# Mutating a nanobody against Cgi121

Our target was the EKC/KEOPS complex subunit Cgi121 from Schizosaccharomyces pombe.

Target sequence: MILPLFPETQVHVFVYENVSNCAAIHEQLISQNPIYDYAFLDAATILYKKQVYSAIIRALEDRRDEQMKTKTIHSEVILSLSPKTEISSAFRQFSMTKKSKNIVVVKIDSKLTEEEEFERLDKLVEGNRVEFSDEELQKLIDFKVLKKNYKLDPSTLENPLASILSSIALRGYS

Starting nanobody, numbered sequentially along the chain: QVQLVESGGGLVQAGGSLRLSCAASGRTFKGYAMAWFRRAPGKEREFVATISWRGGNTFYTDSVKGRFTISRDHAKNTVSLQMNSLRPEDTAVYYCAAEPGYALFDTASEYDYWGQGTRVTVSA

The predicted pose of the binder on its target:
Amino acid sequence: MILPLFPETQVHVFVYENVSNCAAIHEQLISQNPIYDYAFLDAATILYKKQVYSAIIRALEDRRDEQMKTKTIHSEVILSLSPKTEISSAFRQFSMTKKSKNIVVVKIDSKLTEEEEFERLDKLVEGNRVEFSDEELQKLIDFKVLKKNYKLDPSTLENPLASILSSIALRGYS
Amino acid sequence: QVQLVESGGGLVQAGGSLRLSCAASGRTFKGYAMAWFRRAPGKEREFVATISWRGGNTFYTDSVKGRFTISRDHAKNTVSLQMNSLRPEDTAVYYCAAEPGYALFDTASEYDYWGQGTRVTVSA
């Protein structure tokens, strides 16, 4: 898929539920295995497709402007989900962990079709692929975690999407 | 809260130029993308251009690329559309719009705030 703001960059997003091998994937990420060059997110932190796309756009914007704070575009997506600039907090809050059950996986700069990228990823992830949709994400979210990560209170819960999206765009400019 | 007012429309000959402006009243558009849409007679609104909060990320519909330039001024809380090499098919009511975060897609349903529009007529 191609986002209008970056028309030369192909992006794929996959969602897996009931993942049994998050600990093994996590070890490969720590080892910097190039086969695992994706952003692995905990689905408990993701409520909206727009949340993921906005983080992707923020990461691509920072790469173009030579403002990246992390070593790879995929690690930059993880940072870009956070309303705060601290890298370690962003990874702790949004990355897949050894204990994660459901994940969102992002590939940026893909040279493959969605089906080809899926076939590659499916060899790495032991779980069930579901549609990347707000309907499926809503089933996997932990609302307590979402509220904490974005400091949502009862008065902002009427439109949490706007608050989340503006936080991603404003990080470092408040 | 956010209110948008367009200006700068009018009648112009083909090949001419116009500059549209959109002023926000109330608060600044912190963390919002801004866009221009247009509606030609008898048609639905169509996307023209968008600009990110930081101003460096722009996107244009194909029919206006190279002729139109979107810009924003945070100090004045405005967004502008410079329209050069105008054609009769650019005749439309032009609308300013805003949404939180980044403009991910080019559909009108994504935008929360709209202006009333300014009319542009390009004569042959």

Every structure and outcome here was predicted by computation; none was measured.

## N57D

Due to N57D, in CDR2, the predicted interaction was severely undermined. The asparagine had rested against target L5 and F6 and hydrogen-bonded to target R64. With aspartate, the nanobody could not be placed reliably. Perhaps a negative charge was unwelcome beside those hydrophobic residues and target E61.

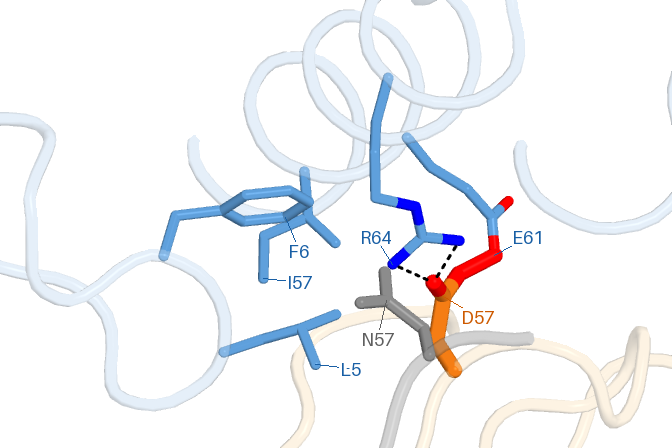
N57D, with the old side chain in gray, the new one in orange, and target L5, F6, I57, E61 and R64 in blue. Here and below, any dashes link polar atoms that lie close in one sampled model; the text goes by what most predictions agree on, which may be fewer bonds.

## N57S+G101A

The N57S+G101A variant was a far worse predicted binder than the starting design. Again, no trustworthy complex emerged. Binder G101, in CDR3, had just grazed target L165, S166 and A169, so there may have been little room for a methyl group, but this variant could not separate the two mutations.

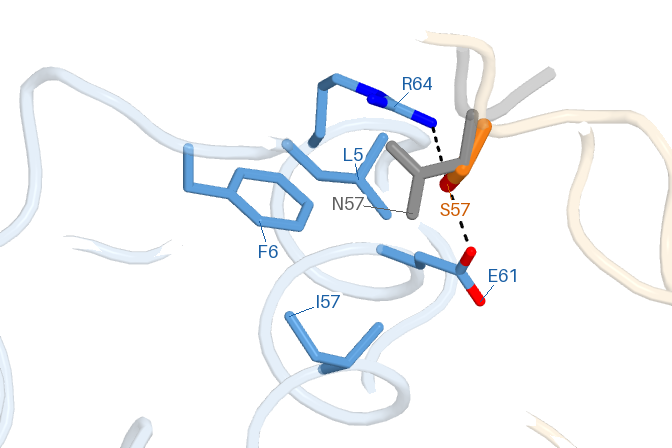
N57S near target L5, F6, E61 and R64.

## N57A+L104I+F105Y

With N57A+L104I+F105Y included, the nanobody was expected to outbind the start by a wide margin, and this became the working design. Binder A57 kept target F6 but gave up L5 and the bond to R64. Isoleucine lay against target K50 and Y53, as leucine had, while tyrosine retained only M1 of phenylalanine's target partners M1, L3 and Y53. Those thinner contacts did not explain the gain, and no single mutation could claim it.

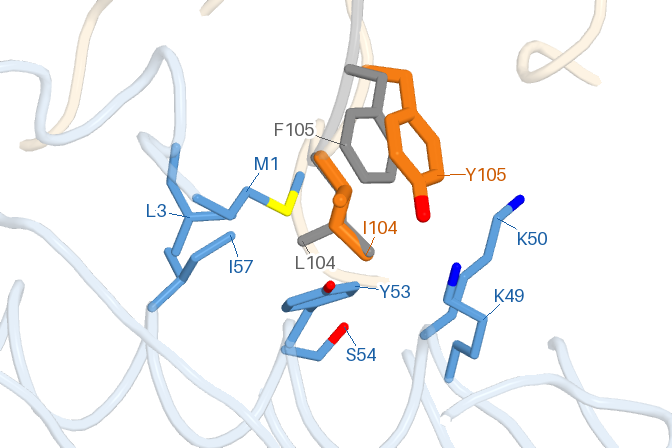
L104I+F105Y among target residues including M1, L3, K50 and Y53.

## R54T

With R54T, predicted affinity fell steeply. The binder's arginine had formed salt bridges with target E61, D62 and D65 and hydrogen bonds with Q67 and Y173, despite the like charge of target R58 nearby. Threonine left the binding arrangement uncertain. A short, neutral side chain presumably could neither reach across that acidic patch nor complement its charge.

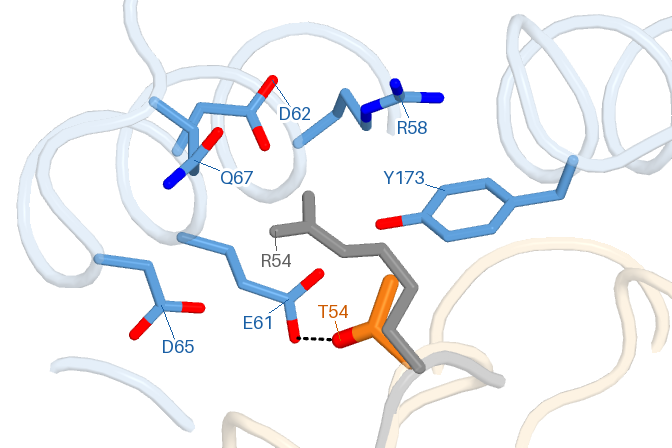
R54T with target R58, E61, D62, D65, Q67 and Y173.

## G56S

What G56S did, basically, was boost predicted binding. Glycine had offered only a backbone hydrogen bond to target R64. Serine kept it and added side-chain bonds to target E61, R64 and D65, while binder Y32 settled against target S166. A small hydroxyl group, able to donate and accept hydrogen bonds, seemed well suited to this charged stretch of helix. G56S joined the working design.

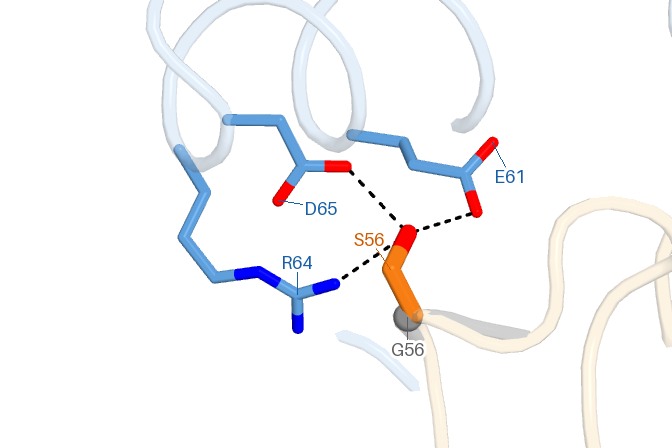
G56S beside target E61, R64 and D65.

## A35G+E99T

Under A35G+E99T, the modelled interaction was essentially undisturbed. Neither position, in CDR1 and CDR3 respectively, touched the target consistently before or after. Elsewhere, binder Y105 gained target Y53, while binder Y32 left target S166 and binder E110 lost its salt bridge to target K50. The pair was not kept.

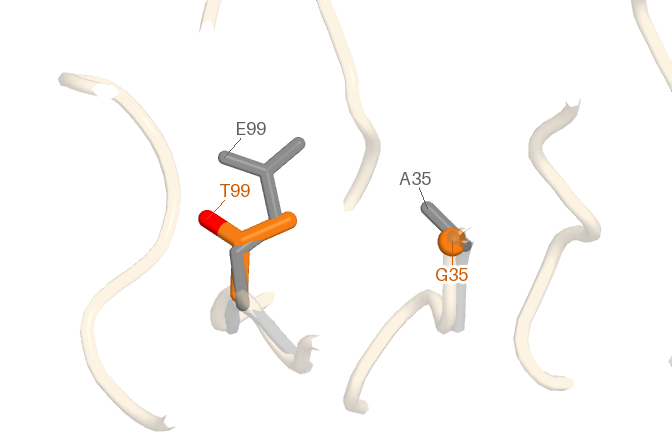
A35G+E99T, with no target residue close enough to draw.

## T58I

Regarding the target, the T58I variant was a worse predicted binder than the working design. Both side chains merely brushed target L5, so the differences lay elsewhere. New contacts appeared, including a salt bridge from binder E99 to target K50, but binder S52 and R54 each lost a hydrogen bond to target E61. Disturbing that CDR2 network may have outweighed the gains.

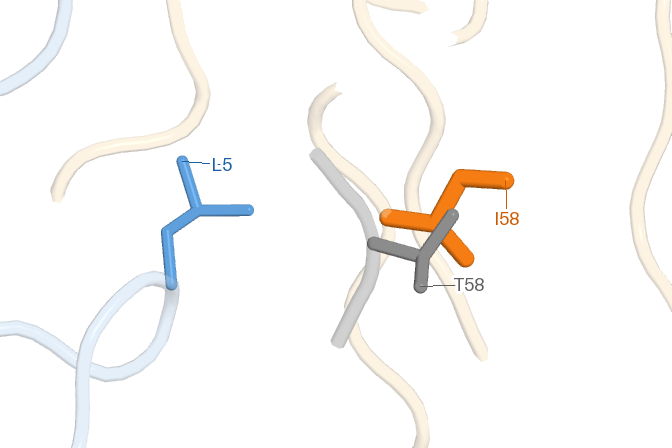
T58I next to target L5.

## A57S+D106N+T107E

With A57S+D106N+T107E included, the nanobody was predicted to track the working design closely, so nothing was carried forward. Binder S57 traded packing against target F6 and E61 for hydrogen bonds to E61 and R64. Binder N106 skimmed target P4, and binder E107 found no lasting partner. Serine was therefore tolerable at 57 here, which cast suspicion on G101A in the earlier pair, although the backgrounds differed.

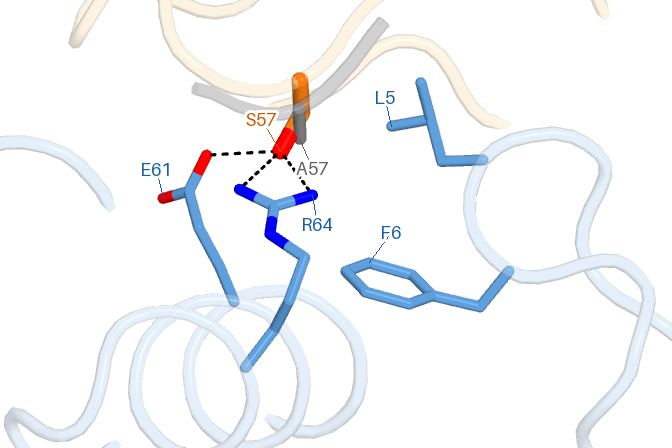
A57S with target L5, F6, E61 and R64.

## A35G+E99V+D106N

In the case of A35G+E99V+D106N, computed affinity increased slightly, and this became the working design. Binder positions 35 and 99 still had no steady partner, but N106 now rested on target P4, which aspartate had not done. Binder Y105 gained target Y53, and binder E110 lost its salt bridge to target K50. A neutral amide might sit more comfortably against proline, though D106N had also appeared in the previous, neutral variant, so the credit stayed with the group.

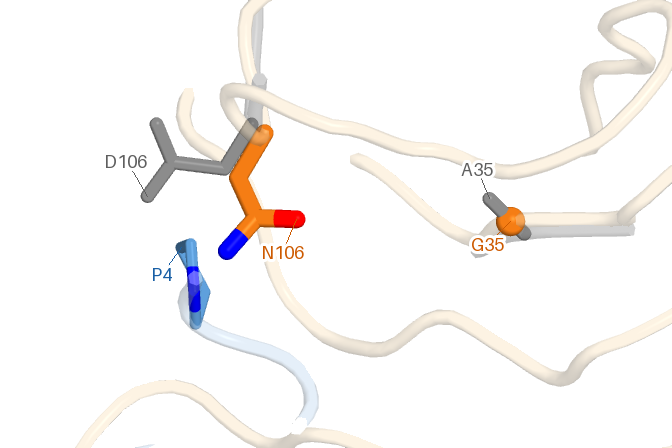
D106N+A35G, with target P4.

## V99T+Y105F+S109D

What V99T+Y105F+S109D did was leave predicted binding about where it was, and the working design stood. Binder F105 held target Y53 but let go of M1, while binder positions 99 and 109 made no stable contact. Either aromatic ring seemed adequate at 105.

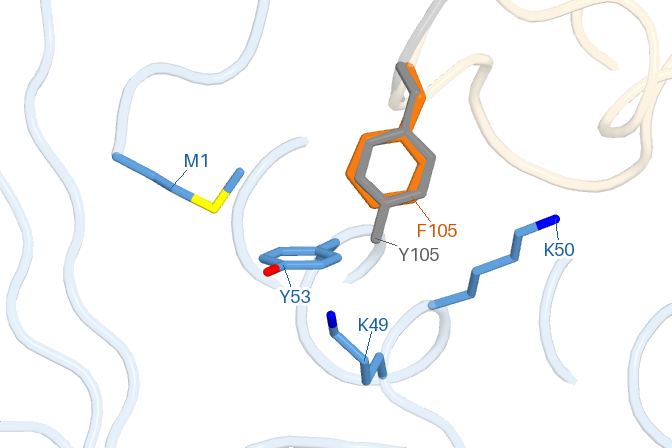
Y105F near target M1, K49, K50 and Y53.

## G101E+E110W

Due to G101E+E110W, the predicted interaction was greatly weakened. The tryptophan lay against target K50 and Y53, where glutamate had hardly reached K50. But binder E101 brought a negative charge close to target E61, the nanobody shifted, and binder S52 lost its bond to that same glutamate. Both replacements of G101 had now accompanied large losses, suggesting a need for glycine, though neither was tested alone.

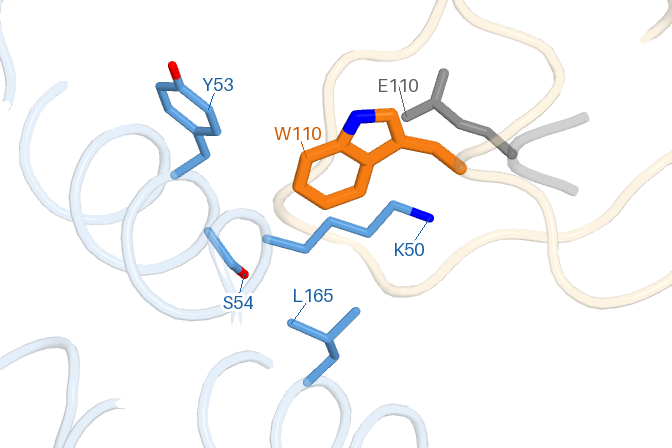
E110W with target K50, Y53, S54 and L165.

## T58I+A108P+S109D

The T58I+A108P+S109D variant was about as good a predicted binder as the working design, and was not adopted. Binder I58 again only grazed target L5, and positions 108 and 109 had no regular partners. Binder A57 gained contact with target L5 and a backbone hydrogen bond to E61, while binder R54 lost its bond to target Y173. The earlier cost of T58I apparently depended on the surrounding sequence.

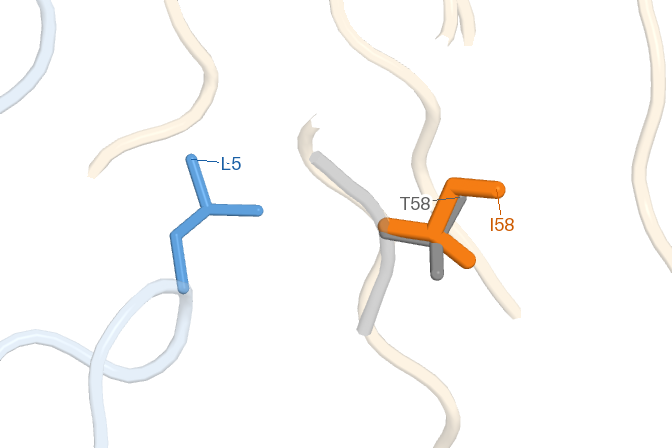
T58I alongside target L5.

## V99T+N106S+S109D

Carrying V99T+N106S+S109D, the nanobody was expected to roughly match the working design, which stayed in place. Serine at 106 leaned on target P4 as asparagine had, and the other two positions remained without steady contacts. Binder I104 picked up target I57, while binder Y32 lost target S166. Position 106 seemed to accept either small, neutral polar residue.

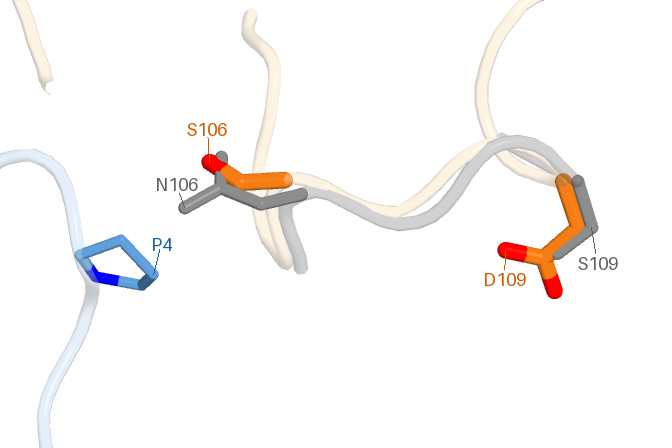
N106S+S109D, with target P4.

## W53I

With W53I, predicted affinity dropped sharply. The binder's tryptophan had covered target L170 and Y173, whereas isoleucine reached only A169. Binder K30 also lost target L170, and binder A57 moved from target E61 to L5 and F6. The broad indole ring probably spanned a surface that a smaller, branched side chain could not.

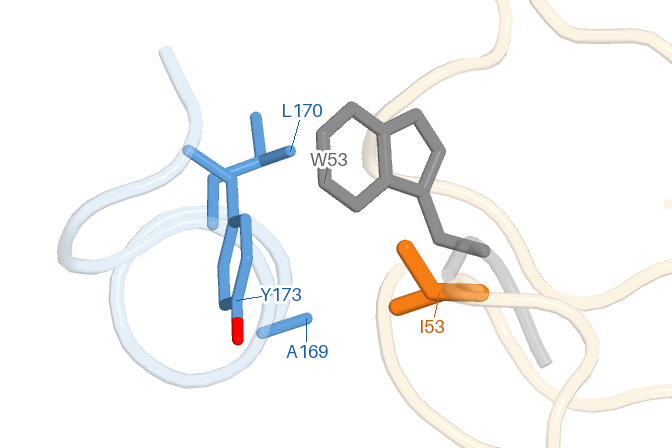
W53I beside target A169, L170 and Y173.

## The final design and what the predictions favored

The best design overall was the one reached with A35G+E99V+D106N. In full it carried A35G+G56S+N57A+E99V+L104I+F105Y+D106N, and it was predicted to bind far better than the start, with a confidently modelled interface.

Final sequence: QVQLVESGGGLVQAGGSLRLSCAASGRTFKGYAMGWFRRAPGKEREFVATISWRGSATFYTDSVKGRFTISRDHAKNTVSLQMNSLRPEDTAVYYCAAVPGYAIYNTASEYDYWGQGTRVTVSA

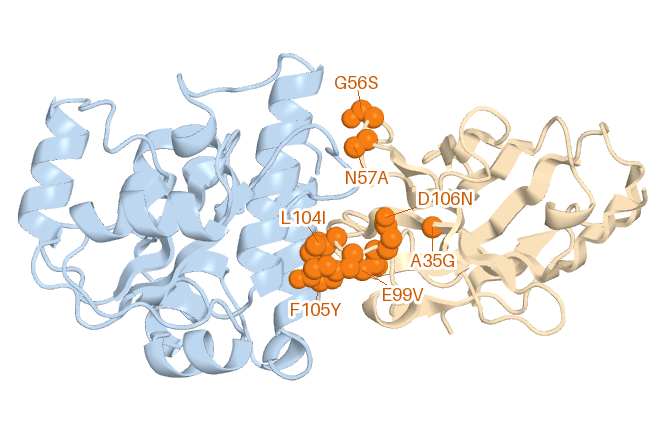
The whole final complex, with the target in pale blue, the binder in pale orange and side chains that differ from the start as orange spheres.

So what did this target want? In CDR2, the predictions favored a large aromatic at 53 over target L170 and Y173, a long positive side chain at 54 facing target D62 and D65, and serine at 56 bonding to target E61 and D65. Small, neutral alanine or serine suited position 57 in the later designs.

In CDR3, binder Y102 reached across target L5, S54, I57, R58, E61 and A169, although it was never mutated. The favored designs also had an aliphatic residue at 104 against target K50 and Y53, an aromatic at 105 against target Y53, and a neutral polar residue at 106 on target P4. Those preferences came only from combined mutations. Binder positions 35, 99 and 107 to 109 appeared permissive.

The predictions argued against shrinking binder W53 or R54, placing aspartate at 57 and, less certainly, replacing G101 or introducing T58I. Above all, they favored surrounding target E61 with hydrogen-bonding partners and keeping new negative charge away from it.